Reshaping a nanobody against a clostridial L7ae-like protein

The chemical problem at this site is how to grip a surface where charged, polar and greasy groups sit side by side. Covering hydrocarbon is usually favorable, but covering a charge strips away its water, so a binder has to offer that charge a partner or leave it room. The target is the 50S ribosomal protein L7ae-like protein from Clostridia, possibly just one domain of it.

Target sequence: MLFYNSLQRRVLMKLEELAKVQITVGTKSLMRRLNADEVQEVFLADDADLYLKQKVTTLCDERNVPVNKVRSMQELGQACGVKVDTAAVGVLK

Starting nanobody (VHH): QVQLQESGGGLVAAGGSLRLSCAASGNSIDDYILGWYRQAPGKERELVASINIFGVTNYADSVKGRFTISRDNAKNTVYLAMASLKPEDTAVYYCAAYLVGYRRLFLKGVEDADYWGQGTQVTVSS

The two are predicted to dock like this:
């Protein structure tokens, strides 16, 4: 059976849409908001530290929050309109 | 869709080592969660190790510290390095893949995998 491409697109936001929604930037605030059930989707940079990626993906899996992979922290930071490399971003509910 | 082919199984003495390889074709493994399962005769197939799209690994308690899963996306290959092998590690080992959807970030049960290899036999003699 073929995989559901329309479901993937329906669940995951495009990176450029981050400028139009309420977000939390940074791992510490993201982890707090995830534990508070306030996050609907996470963007996570693939070049972020492995331990950070482990913490974020583990909690997102436990909370059933989808994670969108972004190639780099530079790309994610630019999408959020910040001038620093950004490892993780949460889209708030 | 992805096709998976395991290699590297064989007969090895207890305390020995083996390295299993799983070559993927038909698609890049970049967006797949990959894992190794095993099935001993008369037992249910069980997860041995998984590695997610970010490189984060998970292991069954019975293999922690002895087995290492890794992925090489450039070679479209996933590996299982097995050390300090025991007779109870004897099983058919299967490579498995799950295309990341919206919620699953780790392989956990057999029902989570969408694609399977044909298996490779590992036999550990006492």
């Amino acid at each position: 059976m073929l995989f559901y491409n329309s479901l993937q697109r329906r669940v995951l936001m495009k990176l450029e849409e981050l400028a139009k929604v309420q977000i939390t930037v940074g791992t510490k605030s993201l982890m707090r908001r995830l534990n508070a059930d306030e996050v609907q989707e996470v963007f996570l940079a693939d070049d972020a530290d492995l331990y950070l990626k482990q913490k974020v993906t583990t909690l997102c899996d436990e909370r059933n929050v989808p994670v969108n992979k972004v190639r780099s922290m530079q790309e994610l930071g630019q999408a959020c309109g910040v001038k620093v490399d950004t490892a993780a971003v949460g889209v708030l509910k | 869709q992805v096709q998976l082919q395991e290699s590297g199984g064989g007969l090895v003495a207890a305390g020995g080592s083996l390295r299993l390889s799983c070559a993927a074709s038909g698609n890049s493994i970049d967006d797949y969660i990959l894992g190794w399962y095993r099935q001993a005769p008369g037992k249910e197939r069980e997860l041995v190790a998984s590695i997610n799209i970010f490189g984060v690994t998970n292991y069954a308690d019975s293999v922690k510290g002895r087995f290492t899963i890794s992925r090489d996306n450039a070679k479209n290959t996933v590996y299982l390095a097995m050390a300090s092998l025991k007779p109870e590690d004897t099983a058919v080992y299967y490579c498995a893949a799950y295309l990341v959807g919206y919620r699953r970030l780790f392989l956990k049960g057999v029902e989570d995998a969408d694609y399977w290899g044909q298996g490779t036999q590992v036999t550990v003699s006492s």

Numbering runs sequentially along each chain and follows no antibody scheme. All structures and outcomes here are computed predictions, plausible but untested at the bench.

The site spans a target helix carrying Lys53, Thr57 and Asp61, and strands carrying Leu44, Val67 and Lys69. The nanobody meets it with CDR1 (around position 30), CDR2 (around 54) and CDR3 (around 105). Substitutions are always in the nanobody, and each trial is compared with the baseline, the best design so far.

Trial 1 makes F54V and F106T. Phe54 in CDR2 nestles among target Leu44, Asp46, Lys53, Thr57, Val67 and Lys69, while Phe106 in CDR3 lies against target Thr57 and Asp61. This is probably a far worse binder. The variant cannot be placed reliably, which suggests that small branched side chains cannot replace one or both rings.

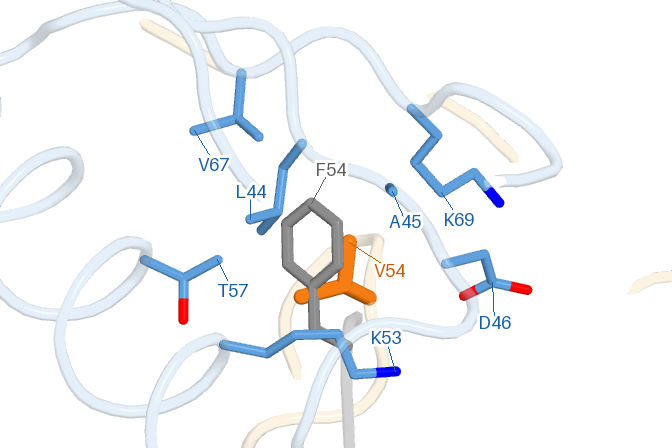
F54V beside target Leu44, Lys53, Val67 and Lys69, with the old side chain gray, the new one orange and the target's residues blue. Dashes in these pictures mark polar contacts in a single prediction; the description keeps to bonds found in a majority of the models.

Trial 2 combines I53V, L99K, L105P and F106M. Ile53 touches target Lys69, Leu99 has no stable partner, and Leu105 covers target Thr57, Cys60, Asp61 and Val67 next to the binder's Phe106. Here is the call: predicted binding is sharply down. No dependable complex emerges. Proline restricts the backbone and lacks an amide hydrogen, so it may disrupt this stretch of CDR3, though the other substitutions could contribute.

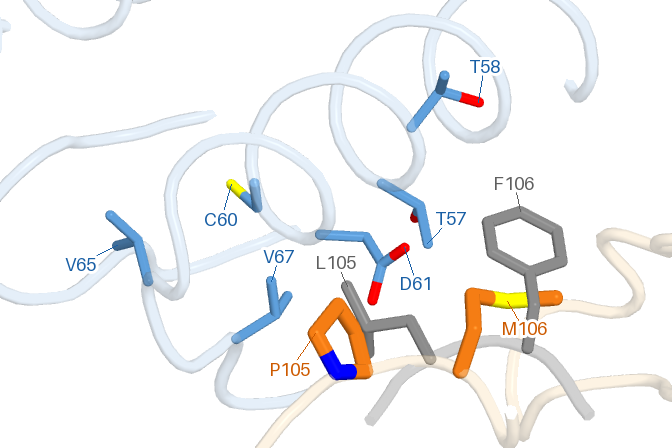
L105P and F106M near target Thr57, Cys60, Asp61 and Val67.

Trial 3 brings D30Y, N52S and G101L. The Asp30 backbone hydrogen bonds to target Lys69, Asn52 hydrogen bonds to target Thr57, and Gly101 grazes target Gln8. On this prediction, the set would make binding weaker. Tyr30 adds contact with target Lys69 and Arg71, and Leu101 with target Gln8. However, the shorter Ser52 no longer holds target Thr57, and Leu105 loses its backbone bond to target Asp61. Those losses may outweigh the extra surface.

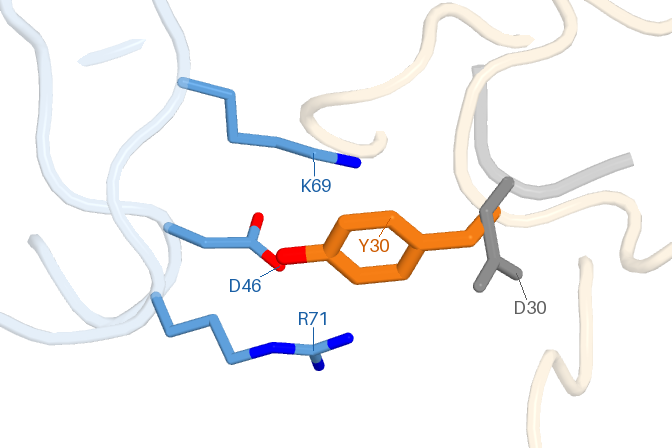
D30Y beside target Asp46, Lys69 and Arg71.

Trial 4 pairs D31Y with L99K. Asp31 forms a salt bridge with target Lys69, and Leu99 makes no lasting contact. This is probably a neutral change, and it is not kept. Tyr31 leans on that same lysine, Ile53 gains a backbone hydrogen bond to it, and Lys99 stays unengaged. The salt bridge therefore looks replaceable by other contacts.

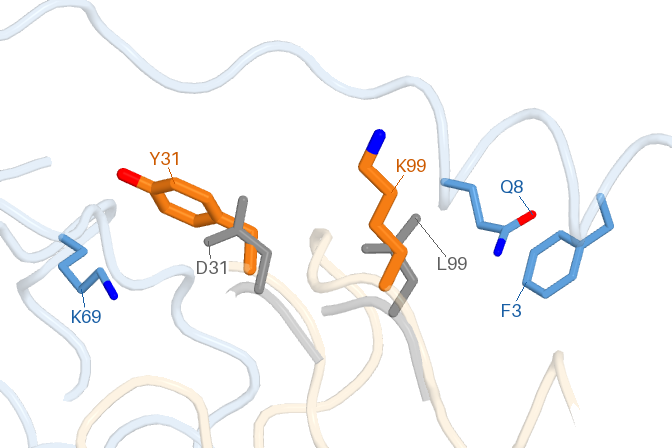
D31Y and L99K with target Phe3, Gln8 and Lys69.

Trial 5 makes L99P, G101R and L105F in CDR3. Of the old residues, only Leu105 has substantial contact, reaching from the target helix to its Val67. The modelled call is that binding is far down. Phe105 keeps target Asp61 and Val67 but gives up Thr57 and Cys60, while the other positions gain nothing. A rigid ring may fit this spot poorly, or Pro99 may distort the loop.

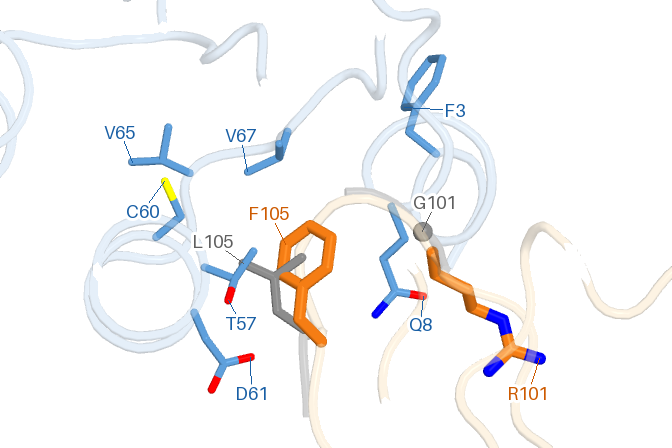
L105F and G101R with target Gln8, Thr57, Asp61 and Val67.

Trial 6 combines N52T, F54Q, V56H and D114Q. Asn52 bonds to target Thr57, Phe54 sits between helix and strands, Val56 rests on target Lys53 and Gln54, and Asp114 has no steady partner. These substitutions are predicted to make binding much weaker. The model finds no trustworthy arrangement. Trading a large nonpolar ring for a polar amide is a plausible cause, but it is not isolated.

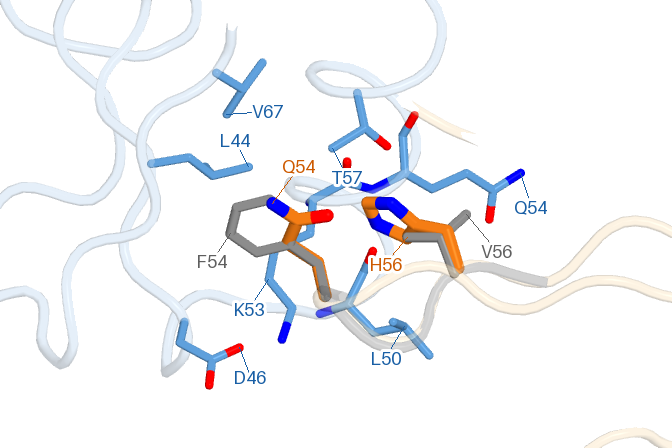
F54Q and V56H laid onto the earlier design's pose, near target Leu44, Lys53, Gln54 and Thr57.

Trial 7 makes Y98R and L105M. Tyr98 has no persistent target contact, while Leu105 touches target Thr57, Cys60, Asp61 and Val67. This is probably a better binder, and it becomes the baseline. Met105 keeps only target Val67 and Asp30 loses its backbone bond, but Tyr102 now lies against target Arg10 and Pro66. CDR3 may have settled differently, and either substitution could be responsible.

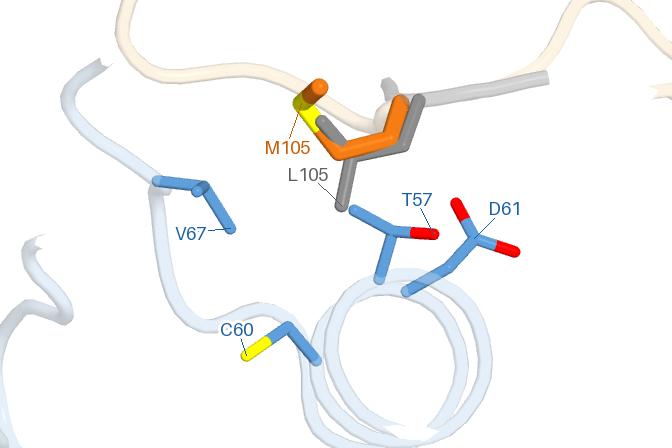
L105M beside target Thr57, Cys60, Asp61 and Val67.

Trial 8 introduces D31N, F54E, G101I and Y102W. Asp31 and Gly101 only skim the target, Phe54 fills its usual niche, and Tyr102 hydrogen bonds to target Arg10 while touching its Leu12 and Pro66. The call is a steep drop in expected binding. With no reliable complex to inspect, I suspect Glu54, which would put a negative charge near target Leu44 and the like-charged Asp46.

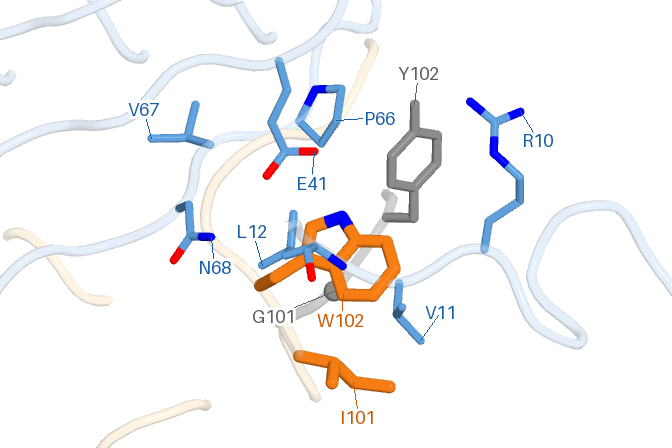
Y102W and G101I laid onto the earlier design's pose, near target Arg10, Leu12 and Pro66.

Trial 9 makes I53W, V56L, R103V and R104K. Ile53 touches target Lys69, Val56 touches target Lys53 and Gln54, Arg103 is unengaged, and Arg104 forms a salt bridge with target Asp61. On this prediction, binding would be much weaker. The placement becomes uncertain even with Phe54 intact. Larger neighbors might crowd that ring, although the CDR3 substitutions cannot be excluded.

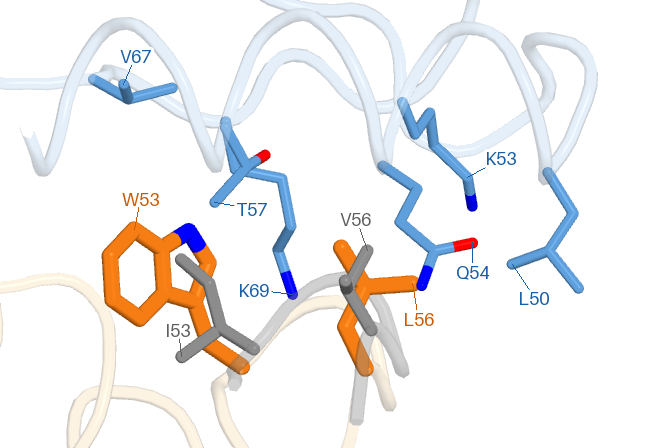
V56L and I53W near target Lys53, Gln54 and Lys69.

Trial 10 combines I53L, F54L, G55E and R103Y. Ile53 and Phe54 share target Lys69, Gly55 brushes target Leu50, and Arg103 has no steady partner. The result is probably a far worse binder, with no settled binding geometry. Leucine is hydrophobic but may not fill the space of a flat ring, and replacing glycine could strain the CDR2 turn.

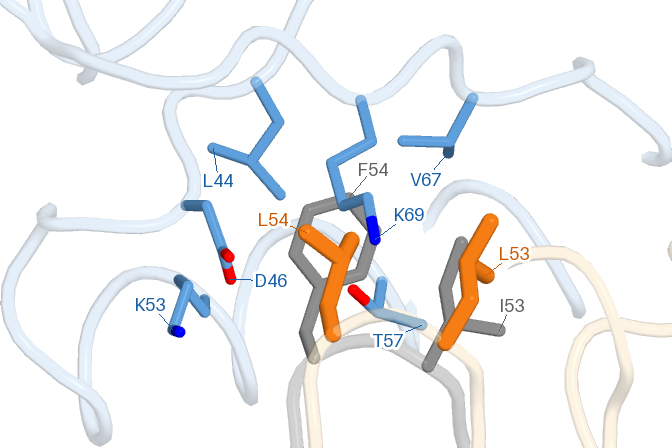
F54L and I53L among target Leu44, Lys53, Val67 and Lys69.

Trial 11 makes D30S, R104T and the reversion M105L. Asp30 grazes target Lys69, Arg104 pairs with target Asp61, and Met105 touches target Val67. Here predicted binding is down. Ser30 makes a backbone bond to the lysine and Leu105 recovers most of its earlier contacts, while Thr104 hardly reaches the aspartate. Losing the charge pair or the methionine may explain it. Either way, more contacts need not mean a better design.

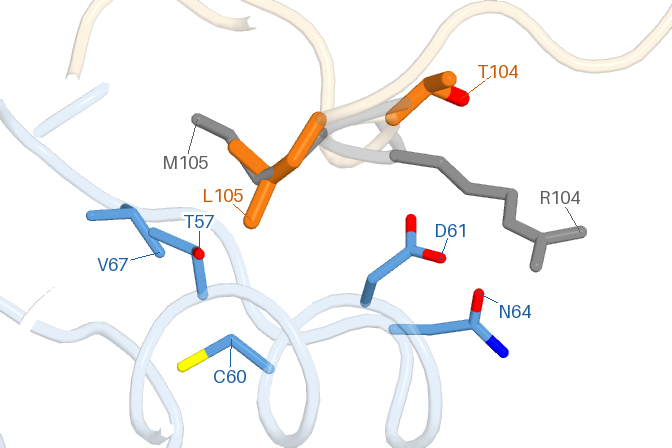
M105L and R104T near target Thr57, Asp61 and Val67.

Trial 12 brings N58R, R104G and G109P. Asn58 in CDR2 and Gly109 in CDR3 have no stable contacts, whereas Arg104 holds the salt bridge to target Asp61. The prediction is stronger binding, and all three enter the baseline. Arg58 takes over the bridge, Met105 extends onto target Thr57 and Asp61, and Asp30 regains its backbone bond. Supplying the charge from CDR2 may free CDR3 to sit better, perhaps helped by the new glycine and proline.

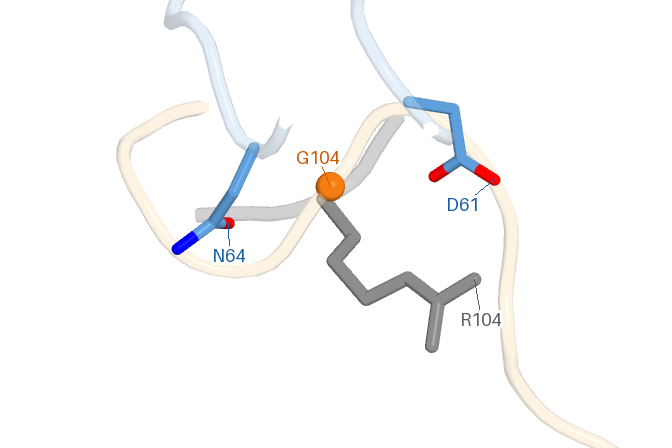
R104G beside target Asp61 and Asn64.

Trial 13 makes N52H, F54Y and G55R in CDR2. Asn52 bonds to target Thr57, Phe54 reaches across to the target strands, and Gly55 skims target Leu50. This is probably a much worse binder. His52 keeps the hydrogen bond, but the nanobody shifts, with Tyr54 bonding to target Asp46 and leaving target Leu44, Val67 and Lys69. The hydroxyl's need for a polar partner may draw the ring out of place.

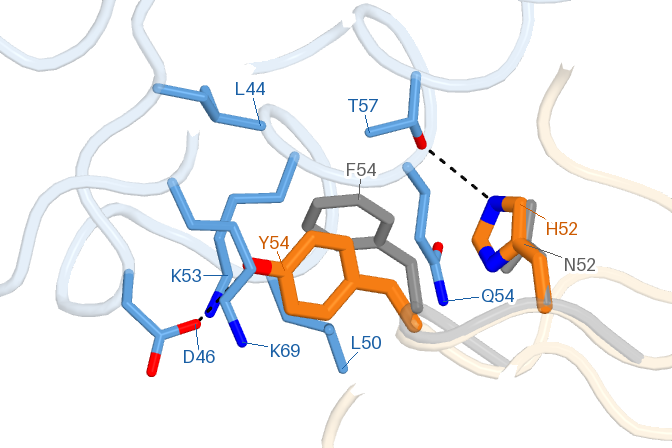
F54Y and N52H near target Asp46, Lys53 and Thr57, with the old binder laid onto the new pose.

Trial 14 combines F54Y with R58T, Y102W and Y115F. Phe54 occupies its niche, Arg58 pairs with target Asp61, Tyr102 touches target Arg10, and Tyr115 is unengaged. The computed call is that binding is sharply down. Tyr54 stays seated and bonds to the backbone of target Leu44, but Thr58 loses the salt bridge, Trp102 makes only glancing contact, and CDR3 loosens around target Asp61. Those losses could matter as much as the hydroxyl.

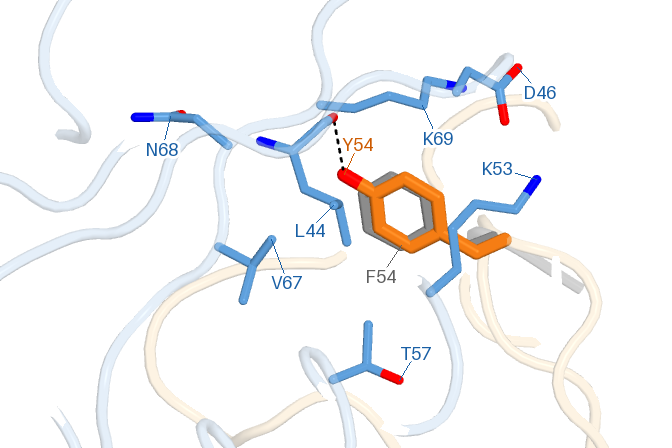
F54Y among target Leu44, Asp46, Lys53, Val67 and Lys69.

Trial 15 makes I33L, V100P, G101R and Y102G. Ile33 in CDR1 has no steady contact, Val100 and Gly101 brush target Val67 and Pro66 respectively, and Tyr102 rests on target Arg10. On this prediction, binding would be stronger, and the set joins the baseline. The new residues touch the target lightly at most. Phe54 gains a backbone bond to target Lys53 and Phe106 reaches target Thr57, while some contact with target Asp61 is lost. These contacts do not clearly explain the gain, which may reflect loop shape.

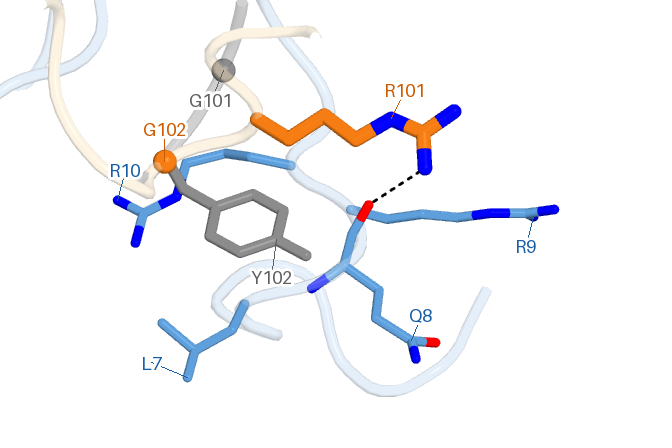
Y102G and G101R near target Gln8, Arg9 and Arg10.

Trial 16 pairs G102N with F106L. Gly102 grazes target Asn64, and Phe106 covers target Thr57 and Asp61. This is probably a far worse binder. Asn102 finds no partner, Leu106 holds the aspartate but not the threonine, and the hydrogen bonds from Asn52 and Asp30 disappear. The ring may brace the wider interface, or the loop may need glycine's flexibility.

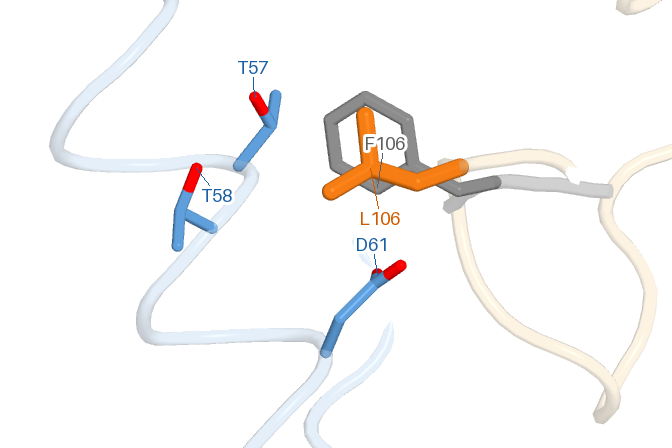
F106L beside target Thr57, Thr58 and Asp61.

The best design overall comes from trial 15 and is predicted to be far better than the start, with a confidently modelled interface. It carries I33L, N58R, Y98R, V100P, G101R, Y102G, R104G, L105M and G109P.

Final sequence: QVQLQESGGGLVAAGGSLRLSCAASGNSIDDYLLGWYRQAPGKERELVASINIFGVTRYADSVKGRFTISRDNAKNTVYLAMASLKPEDTAVYYCAARLPRGRGMFLKPVEDADYWGQGTQVTVSS

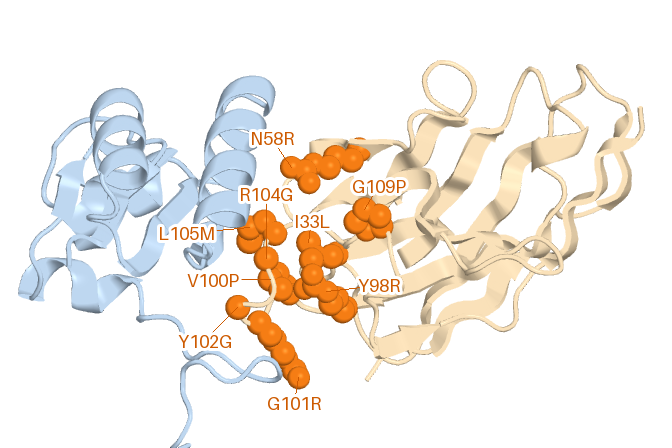
The whole final complex, with the target pale blue, the binder pale orange and side chains that differ from the start as orange spheres.

For this target, the predictions favor a phenylalanine at binder position 54, lodged between the helix and the strands. Every variant that replaced it fared far worse, even with tyrosine, although each carried other substitutions too. Around it they favor Asn52 hydrogen bonding to target Thr57, modest hydrophobic side chains at 53 and 56, and glycine at 55. Target Lys69 is held by backbone bonds from binder positions 30 and 53 and by a seemingly replaceable salt bridge from Asp31.

In CDR3, the predictions favor a flexible hydrophobic Met105 over target Thr57 and Val67, and an aromatic Phe106 over target Thr57 and Asp61. An arginine near that aspartate also looks useful, though its salt bridge is not among the final design's steady contacts. The things to avoid appear to be polar or smaller residues at 54, extra bulk beside it, proline or phenylalanine at 105, and loss of the ring at 106. The predicted gains come from keeping both phenylalanines while adjusting the loops around them, often at positions that scarcely meet the target.